Designing a minibinder against an Orn/Lys/Arg decarboxylase C-terminal domain

How does a small helical protein grip a surface that mixes exposed hydrophobic side chains with charges and proline-rich loops? It must cover the greasy parts while compensating any polar group it takes away from water. That is the problem posed by our target, an Orn/Lys/Arg decarboxylase C-terminal domain-containing protein from the Terrabacteria group.

The target: MSPRQALFAPTKEVAWSEAEGEVCAQQLAPYPPGIPVVAPGEKVDKKHLAYLAQIGYNTKYIKVVHR

The starting binder, 94 residues long: SYYESKLYDFFDDLFSQQIKFIKKIDIKALNDLRDALVKTFMDLEEKGDATKSFKTLDKAAKKLISKASKEDKKKVKAMVNLSIKMLLKLMIPN

This is the structural model for those sequences.
């Protein structure tokens, strides 16, 4: 899904740990370090979740495309 | 409009992630940047011409960076560049 399609679709928030397989609807670039992790339109995979866990994002929500 | 609302939410969320470790941010300059990003998208979508809004965006970006402390300047530049990169990606159809 393109970034444009994902941004303008209906969205919902899910716990980051439940986000595998969902289509991200935001630009995840949490500080620190502020590097892009997941782009809008990108499917959340295990590598994304492992990185988010590594940097301490494990108590937060991700905005995803609502299906 | 619906598009403007989604764009404001998107950039507000991006900036909220990015400013957590910037000691002092000029809120007015940040809001000017956000407004210019949204205006640029909407001018291209509605008018097919974002020339003026790109100039305003460039000025807003430079102003925010110039107001940053020496300690925060790299972080502010990175945040500004990321926001513009995301704007460009959102302007691509499909």
């Amino acid at each position: 899904m393109s970034p444009r399609q994902a941004l303008f679709a209906p969205t919902k928030e899910v716990a980051w740990s439940e986000a595998e397989g969902e289509v991200c609807a935001q630009q995840l670039a949490p500080y620190p370090p502020g590097i892009p992790v997941v782009a809008p339109g990108e499917k959340v995979d295990k590598k994304h979740l492992a990185y988010l866990a590594q940097i301490g994002y494990n108590t937060k929500y991700i905005k995803v495309v609502h299906r | 409009s619906y598009y403007e609302s989604k764009l404001y939410d998107f950039f507000d969320d991006l900036f909220s992630q990015q400013i957590k470790f910037i000691k002092k941010i000029d809120i007015k300059a940040l809001n000017d940047l956000r407004d210019a990003l949204v205006k640029t998208f909407m001018d291209l979508e509605e008018k097919g011409d974002a020339t003026k809004s790109f100039k305003t965006l460039d000025k807003a970006a430079k102003k925010l960076i110039s107001k940053a402390s020496k300690e925060d300047k790299k972080k502010v530049k990175a945040m500004v560049n990321l926001s513009i990169k995301m704007l460009l990606k959102l302007m691509i159809p499909n």

All structures and effects here come from comparing computationally predicted interfaces, and none is measured. Substitutions are always in the binder, and each design is made from and compared with the reference, the best design so far.

1. Q: Binder L90, in helix 4, rests against target P3 and L7. With L to I at position 90, is the design predicted to bind more tightly than the reference? A: No, about as tightly. Isoleucine keeps the contact with target L7, though not P3, so a similar hydrophobic side chain seems sufficient. The reference stays.

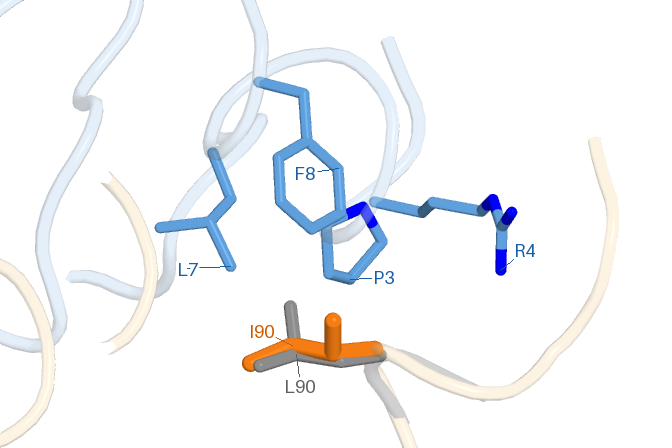
L to I at position 90 beside target P3, R4, L7 and F8, with the old side chain gray, the new one orange and target residues blue. Here and below, any dashes link polar atoms that lie close in one sampled model; the text counts only contacts that most of the models share.

2. Q: Binder Y2 touches target F8 and hydrogen-bonds to its backbone. Does Y to F at position 2, together with L to I at position 90, make a better predicted binder? A: No, they are on par, and neither substitution is kept. Binder F2 still touches target F8, and I90 meets target P3, R4 and L7. The tyrosine's hydrogen bond appears dispensable.

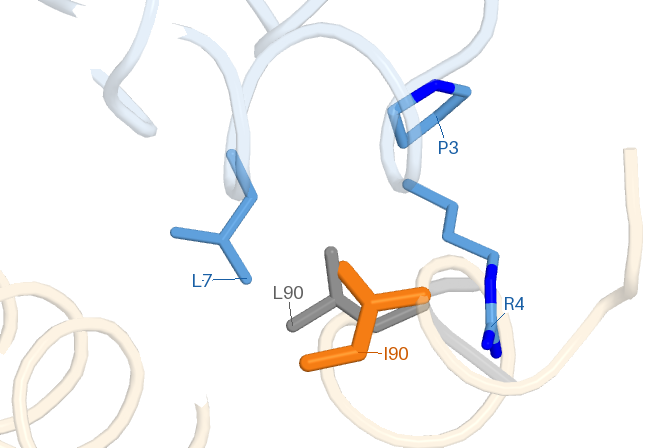
L to I at position 90, with target P3, R4 and L7.

3. Q: Binder L82 contacts target P36, and L90 covers target P3 and L7. L to F at position 82 plus L to R at position 90 would impair predicted recognition: true? A: True, severely. No reliable bound arrangement emerges. A charge on a hydrophobic patch could be responsible, as could the bulkier ring.

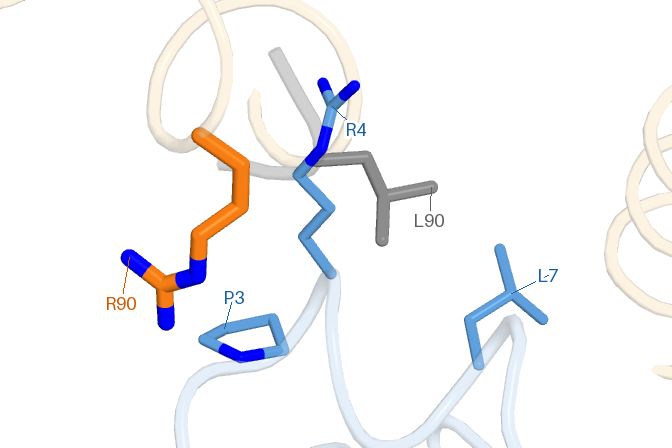
L to R at position 90, laid onto the earlier design's pose, with target P3, R4 and L7.

4. Q: Binder Q18, in helix 1, hydrogen-bonds to the backbone of target A29 and G34. Do Q to K at position 18 and L to Q at position 90, the leucine beside target P3, tighten predicted binding? A: No, it is far weaker, and the binder's placement becomes uncertain. Lysine cannot both donate and accept hydrogen bonds as an amide does, and glutamine is less hydrophobic than leucine. Either could matter.

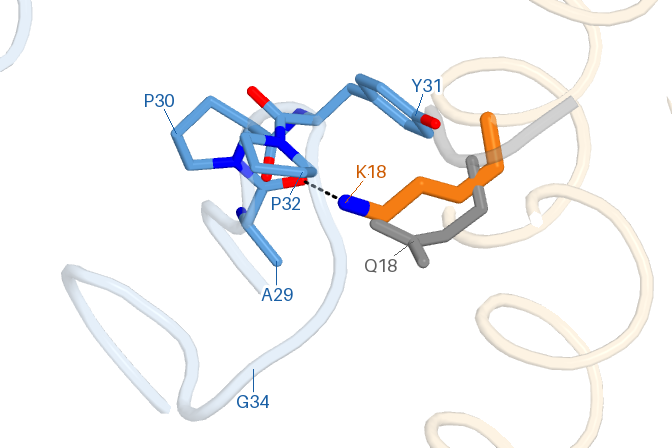
Q to K at position 18, with target A29, P30, Y31, P32 and G34.

5. Q: Binder Y3 touches target F8, while F10 spans target L7, Q26, Q27 and P40. Do Y to W at position 3 and F to V at position 10 give a better binder in the model? A: No, a poorer one, without a trustworthy pose. Valine is probably too small to span that surface, although the tryptophan may contribute.

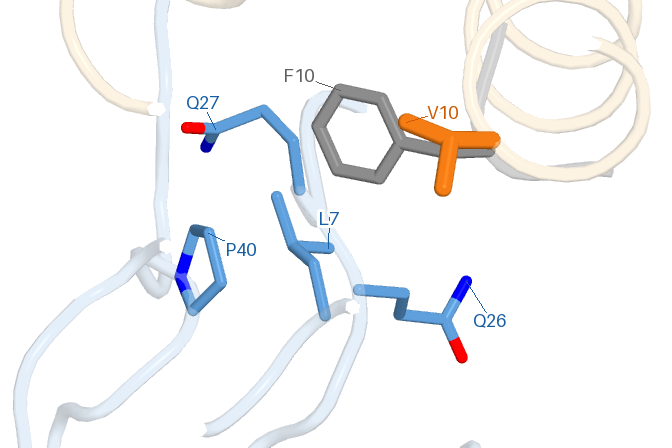
F to V at position 10, with target L7, Q26, Q27 and P40.

6. Q: Binder L7, in helix 1, lies against target F8. Is it true that L to D at position 7 would impair computed recognition? A: True, greatly. The model cannot place the binder with confidence. Aspartate likely loses the leucine's fit and puts a charge against an aromatic ring.

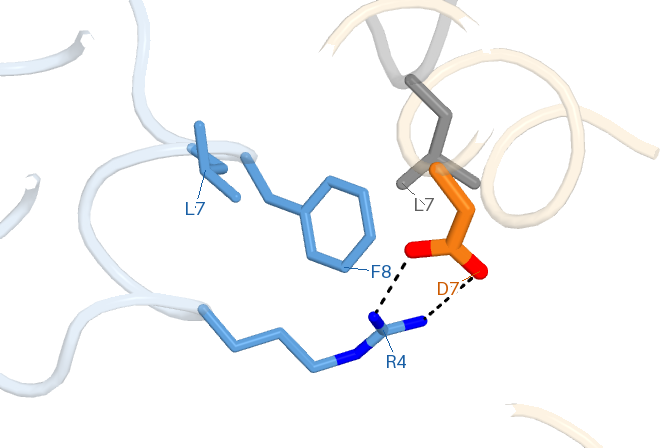
L to D at position 7, with target R4, L7 and F8.

7. Q: Binder E45, in helix 2, forms a salt bridge with target R4. Does E to D at position 45 give tighter predicted binding? A: No, it is about equal, so glutamate stays. The shorter acid still makes the bridge, presumably because arginine is long and flexible.

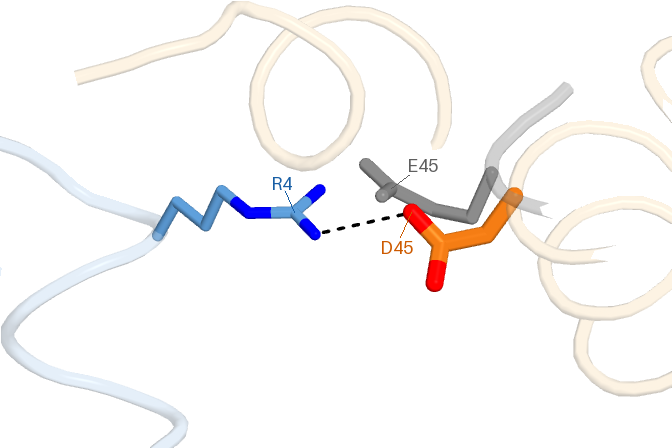
E to D at position 45, with target R4.

8. Q: Binder K6 leans on target F8 and hydrogen-bonds to target T11 and the A9 backbone. Is the design with K to M at position 6 expected to be the better binder? A: No, it is poorer. Methionine preserves the contact with target F8 but makes no hydrogen bonds, suggesting that lysine's polar tip matters along with its hydrocarbon stem.

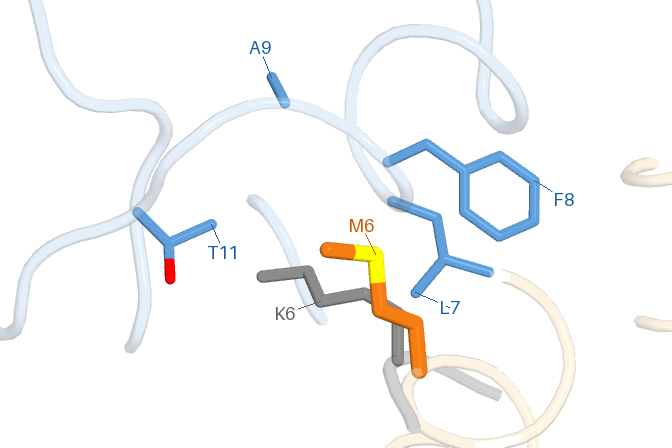
K to M at position 6, with target L7, F8, A9 and T11.

9. Q: Binder Y3 touches target F8, and the loop residue F21 meets target Y31 and P32. Y to D at position 3 with F to Y at position 21 would impair predicted recognition: true? A: Not true; it improves, and this design becomes the reference. Binder D3 only grazes target F8, and Y21 keeps the old ring's contacts. Binder Y2 trades its hydrogen bond to the target F8 backbone for one to R4, F41 gains contact with target R4, and K6 lets go of target T11. Closer engagement of the arginine may help, but neither substitution can be credited alone.

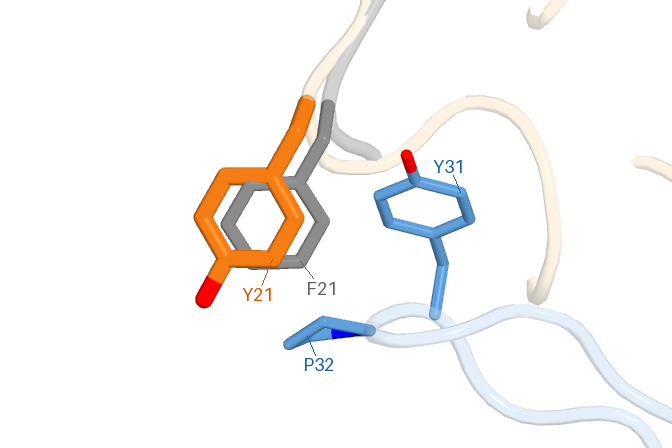
F to Y at position 21, with target Y31 and P32.

10. Q: Binder F41 touches target R4 and F8, and K75 lies along target Y31. With F to P at position 41 and K to Y at position 75, is modelled binding tighter? A: No, much weaker, with no dependable pose. Proline may distort helix 2, and tyrosine removes a positive charge beside the target's ring; their effects cannot be separated.

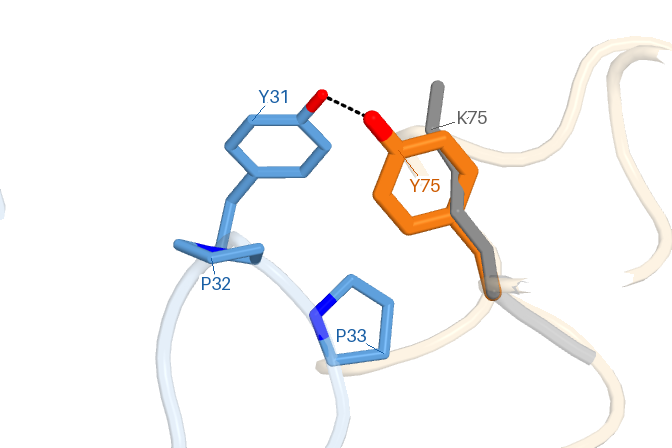
K to Y at position 75, with target Y31, P32 and P33.

11. Q: Binder L7 touches target F8, while L90 covers target P3 and L7 and bonds through its backbone to target R4. Do L to I at position 7 and L to Q at position 90 make a better predicted binder? A: No, a much poorer one. Binder I7 still meets target F8, but Q90 retains only target P3. Binder F10 loses target Q26, Y21 loses target P32, and Q17 loses its backbone bond with target Y31. The whole binder seems to sit differently, and either substitution could be the cause.

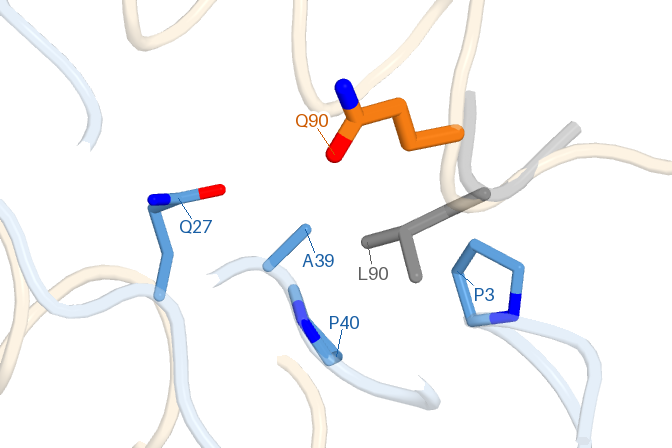
L to Q at position 90, with the old binder laid onto the new pose, near target P3, Q27, A39 and P40.

12. Q: Binder M91, in helix 4, hydrogen-bonds through its backbone to target R4. Would M to Q at position 91 impair recognition in the model? A: Yes, it would. The backbone bond survives, but binder F41 loses contact with target R4. Perhaps methionine supports the binder's own packing; the contacts do not settle it.

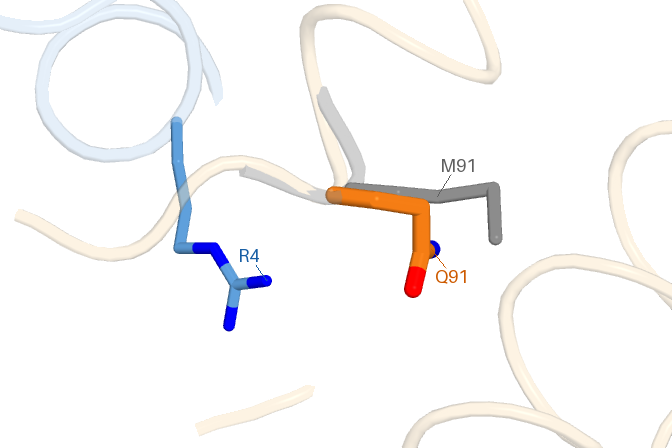
M to Q at position 91, with target R4.

13. Q: Return to binder L7, against target F8. Is L to I at position 7, on its own, predicted to bind more tightly? A: No, far less tightly. Isoleucine still touches target F8, yet binder Q17 loses its backbone bond with target Y31, and F41 loses target R4. Branching next to the backbone may disturb how helix 1 sits, so hydrophobicity alone seems insufficient. This substitution could also account for the result of design 11.

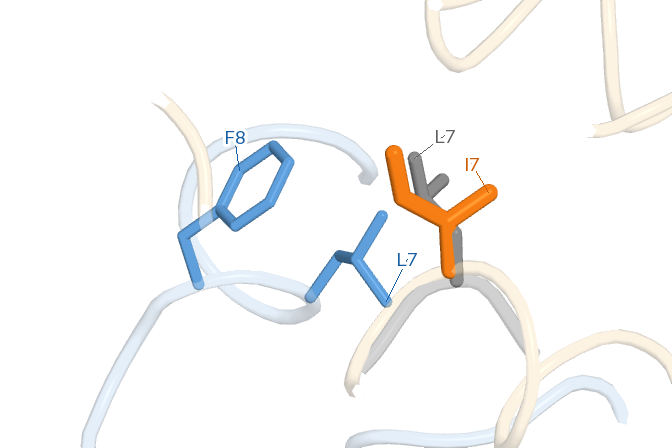
L to I at position 7, with target L7 and F8.

14. Q: Binder Q17 touches target A29 and hydrogen-bonds to the backbone of target Q27, A29 and Y31, while E45 pairs with target R4. Do Q to R at position 17 and E to K at position 45 yield a better computed binder? A: No, a far poorer one, whose pose is unresolved. Arginine probably cannot reproduce the amide's bonding, and lysine would repel target R4. Both are plausible causes.

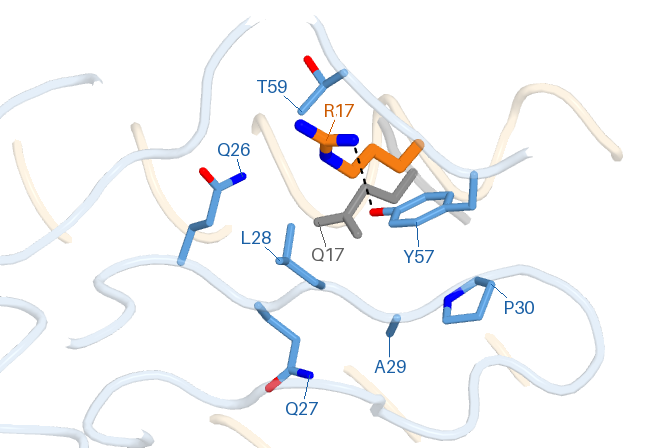
Q to R at position 17, with target Q26 through P30, Y57 and T59.

15. Q: Binder Q17 holds the target's loop backbone, and L82 contacts target P36. Q to K at position 17 with L to F at position 82 would impair predicted recognition: true? A: True, markedly. Binder K17 loses the hydrogen bonds and merely brushes target Q26 and Y57, while F82 meets target Q27, A29, P33 and G34. Binder Q18 releases target G34, and M86 leaves target P40. The new hydrophobic contacts apparently cannot replace the polar network, and the ring may itself disrupt it.

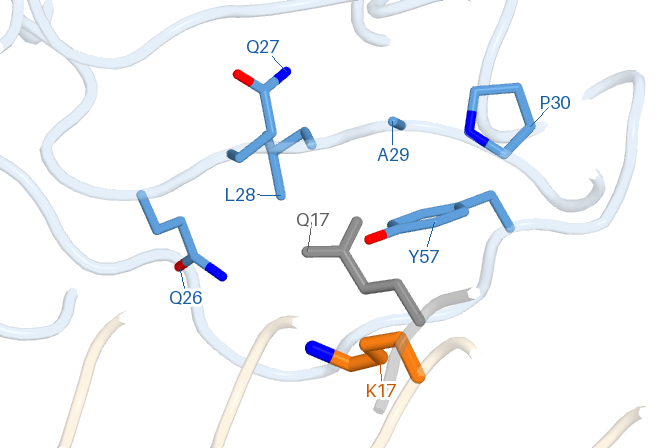
Q to K at position 17, with target Q26 through P30 and Y57.

16. Q: Binder K75, in helix 4, lies along target Y31. Does K to R at position 75 tighten predicted binding? A: Yes, by a large margin, and this is the new reference. Arginine has the same partner, so the contacts alone do not explain the gain. Its flat, charged guanidinium group may lie against the tyrosine ring more favorably than lysine's tip.

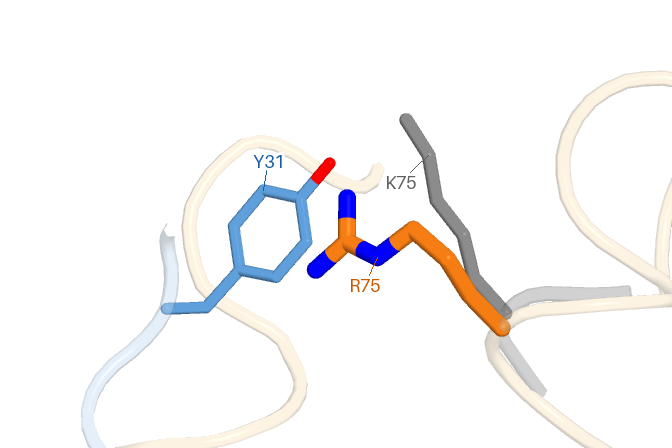
K to R at position 75, with target Y31.

17. Q: Binder F41 touches target R4 and F8. Is the design with F to D at position 41 a better binder by prediction? A: Yes, and it becomes the reference. Aspartate gives up target F8 but joins binder E45 in forming salt bridges with target R4. Binder Y2 and M91 release that arginine, while N94 gains contact with it and bonds to the target Q5 backbone. Charge pairing likely suits this spot better than an aromatic ring.

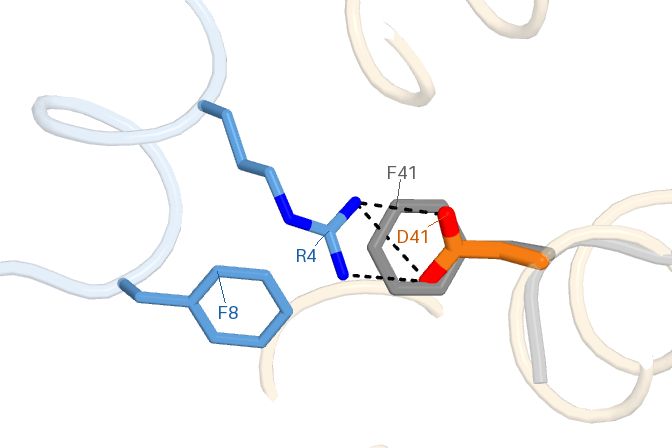
F to D at position 41, with target R4 and F8.

18. Q: Binder Q17 bonds to the target's loop backbone, and D41 pairs with target R4. Would Q to V at position 17 and D to F at position 41 impair modelled recognition? A: Yes, heavily. Binder V17 touches only target Y57, while F41 again meets target R4 and F8. Binder D13 switches from target Q26 to K63, and Q18 loses target G34. Undoing the previous gain probably explains part of the drop, and valine's lack of side-chain hydrogen bonds the rest.

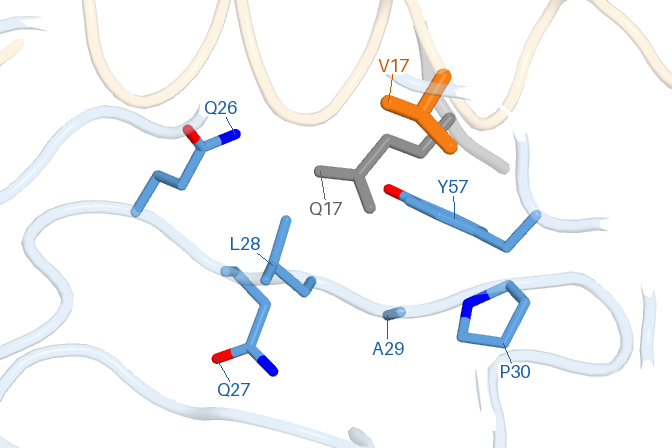
Q to V at position 17, with target Q26 through P30 and Y57.

19. Q: Binder L14 contacts target Q27, and R75 lies against target Y31. With L to F at position 14 and R to A at position 75, is predicted binding tighter? A: No, far weaker. Binder F14 still meets target Q27, but A75 touches target P33 instead of Y31, and Q17 loses its backbone bond with target Y31. Removing arginine is a likely cause, though the larger ring may also displace the loop.

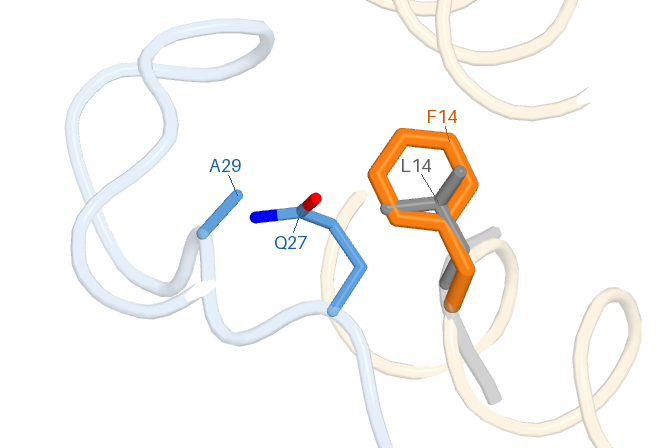
L to F at position 14, with target Q27 and A29.

The best design overall is design 17, predicted to bind far better than the start, with a confidently modelled interface. It carries Y to D at position 3, F to Y at position 21, F to D at position 41 and K to R at position 75.

Its sequence: SYDESKLYDFFDDLFSQQIKYIKKIDIKALNDLRDALVKTDMDLEEKGDATKSFKTLDKAAKKLISKASKEDKKRVKAMVNLSIKMLLKLMIPN

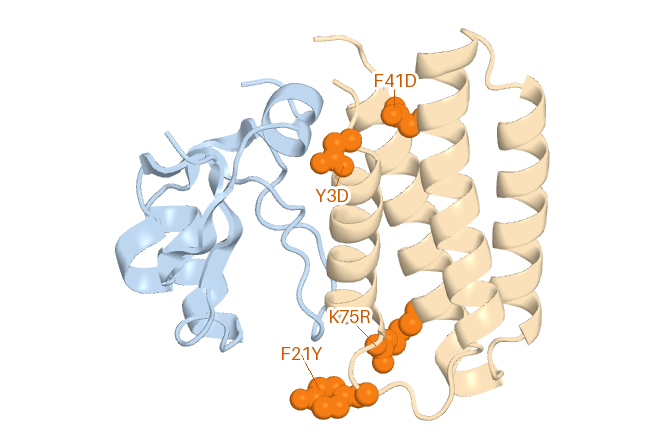
The final complex, with the target pale blue, the binder pale orange and side chains that differ from the start as orange spheres.

So what does this target want? Around target P3, L7, F8 and P40, the predictions favor hydrophobic side chains of the proper shape: leucine specifically at binder position 7, leucine or isoleucine at 90, and probably phenylalanine at 10. They also favor lysine at 6, which reaches the target A9 backbone, and methionine at 91. For target R4, they favor acids at binder positions 41 and 45. For target Y31, they favor arginine at 75, with an aromatic ring nearby at 21. Along the target's loop from Q27 to G34, they favor keeping the binder's backbone-binding glutamines at 17 and 18, although these were only ever replaced alongside other substitutions.

The predictions argue against aspartate or isoleucine at binder position 7 and against losing the polar tip at 6. Less certainly, because the substitutions came in pairs, they discourage polar side chains at 90, bulky rings at 14 and 82, proline at 41, a positive charge facing target R4, and an uncharged residue at 75.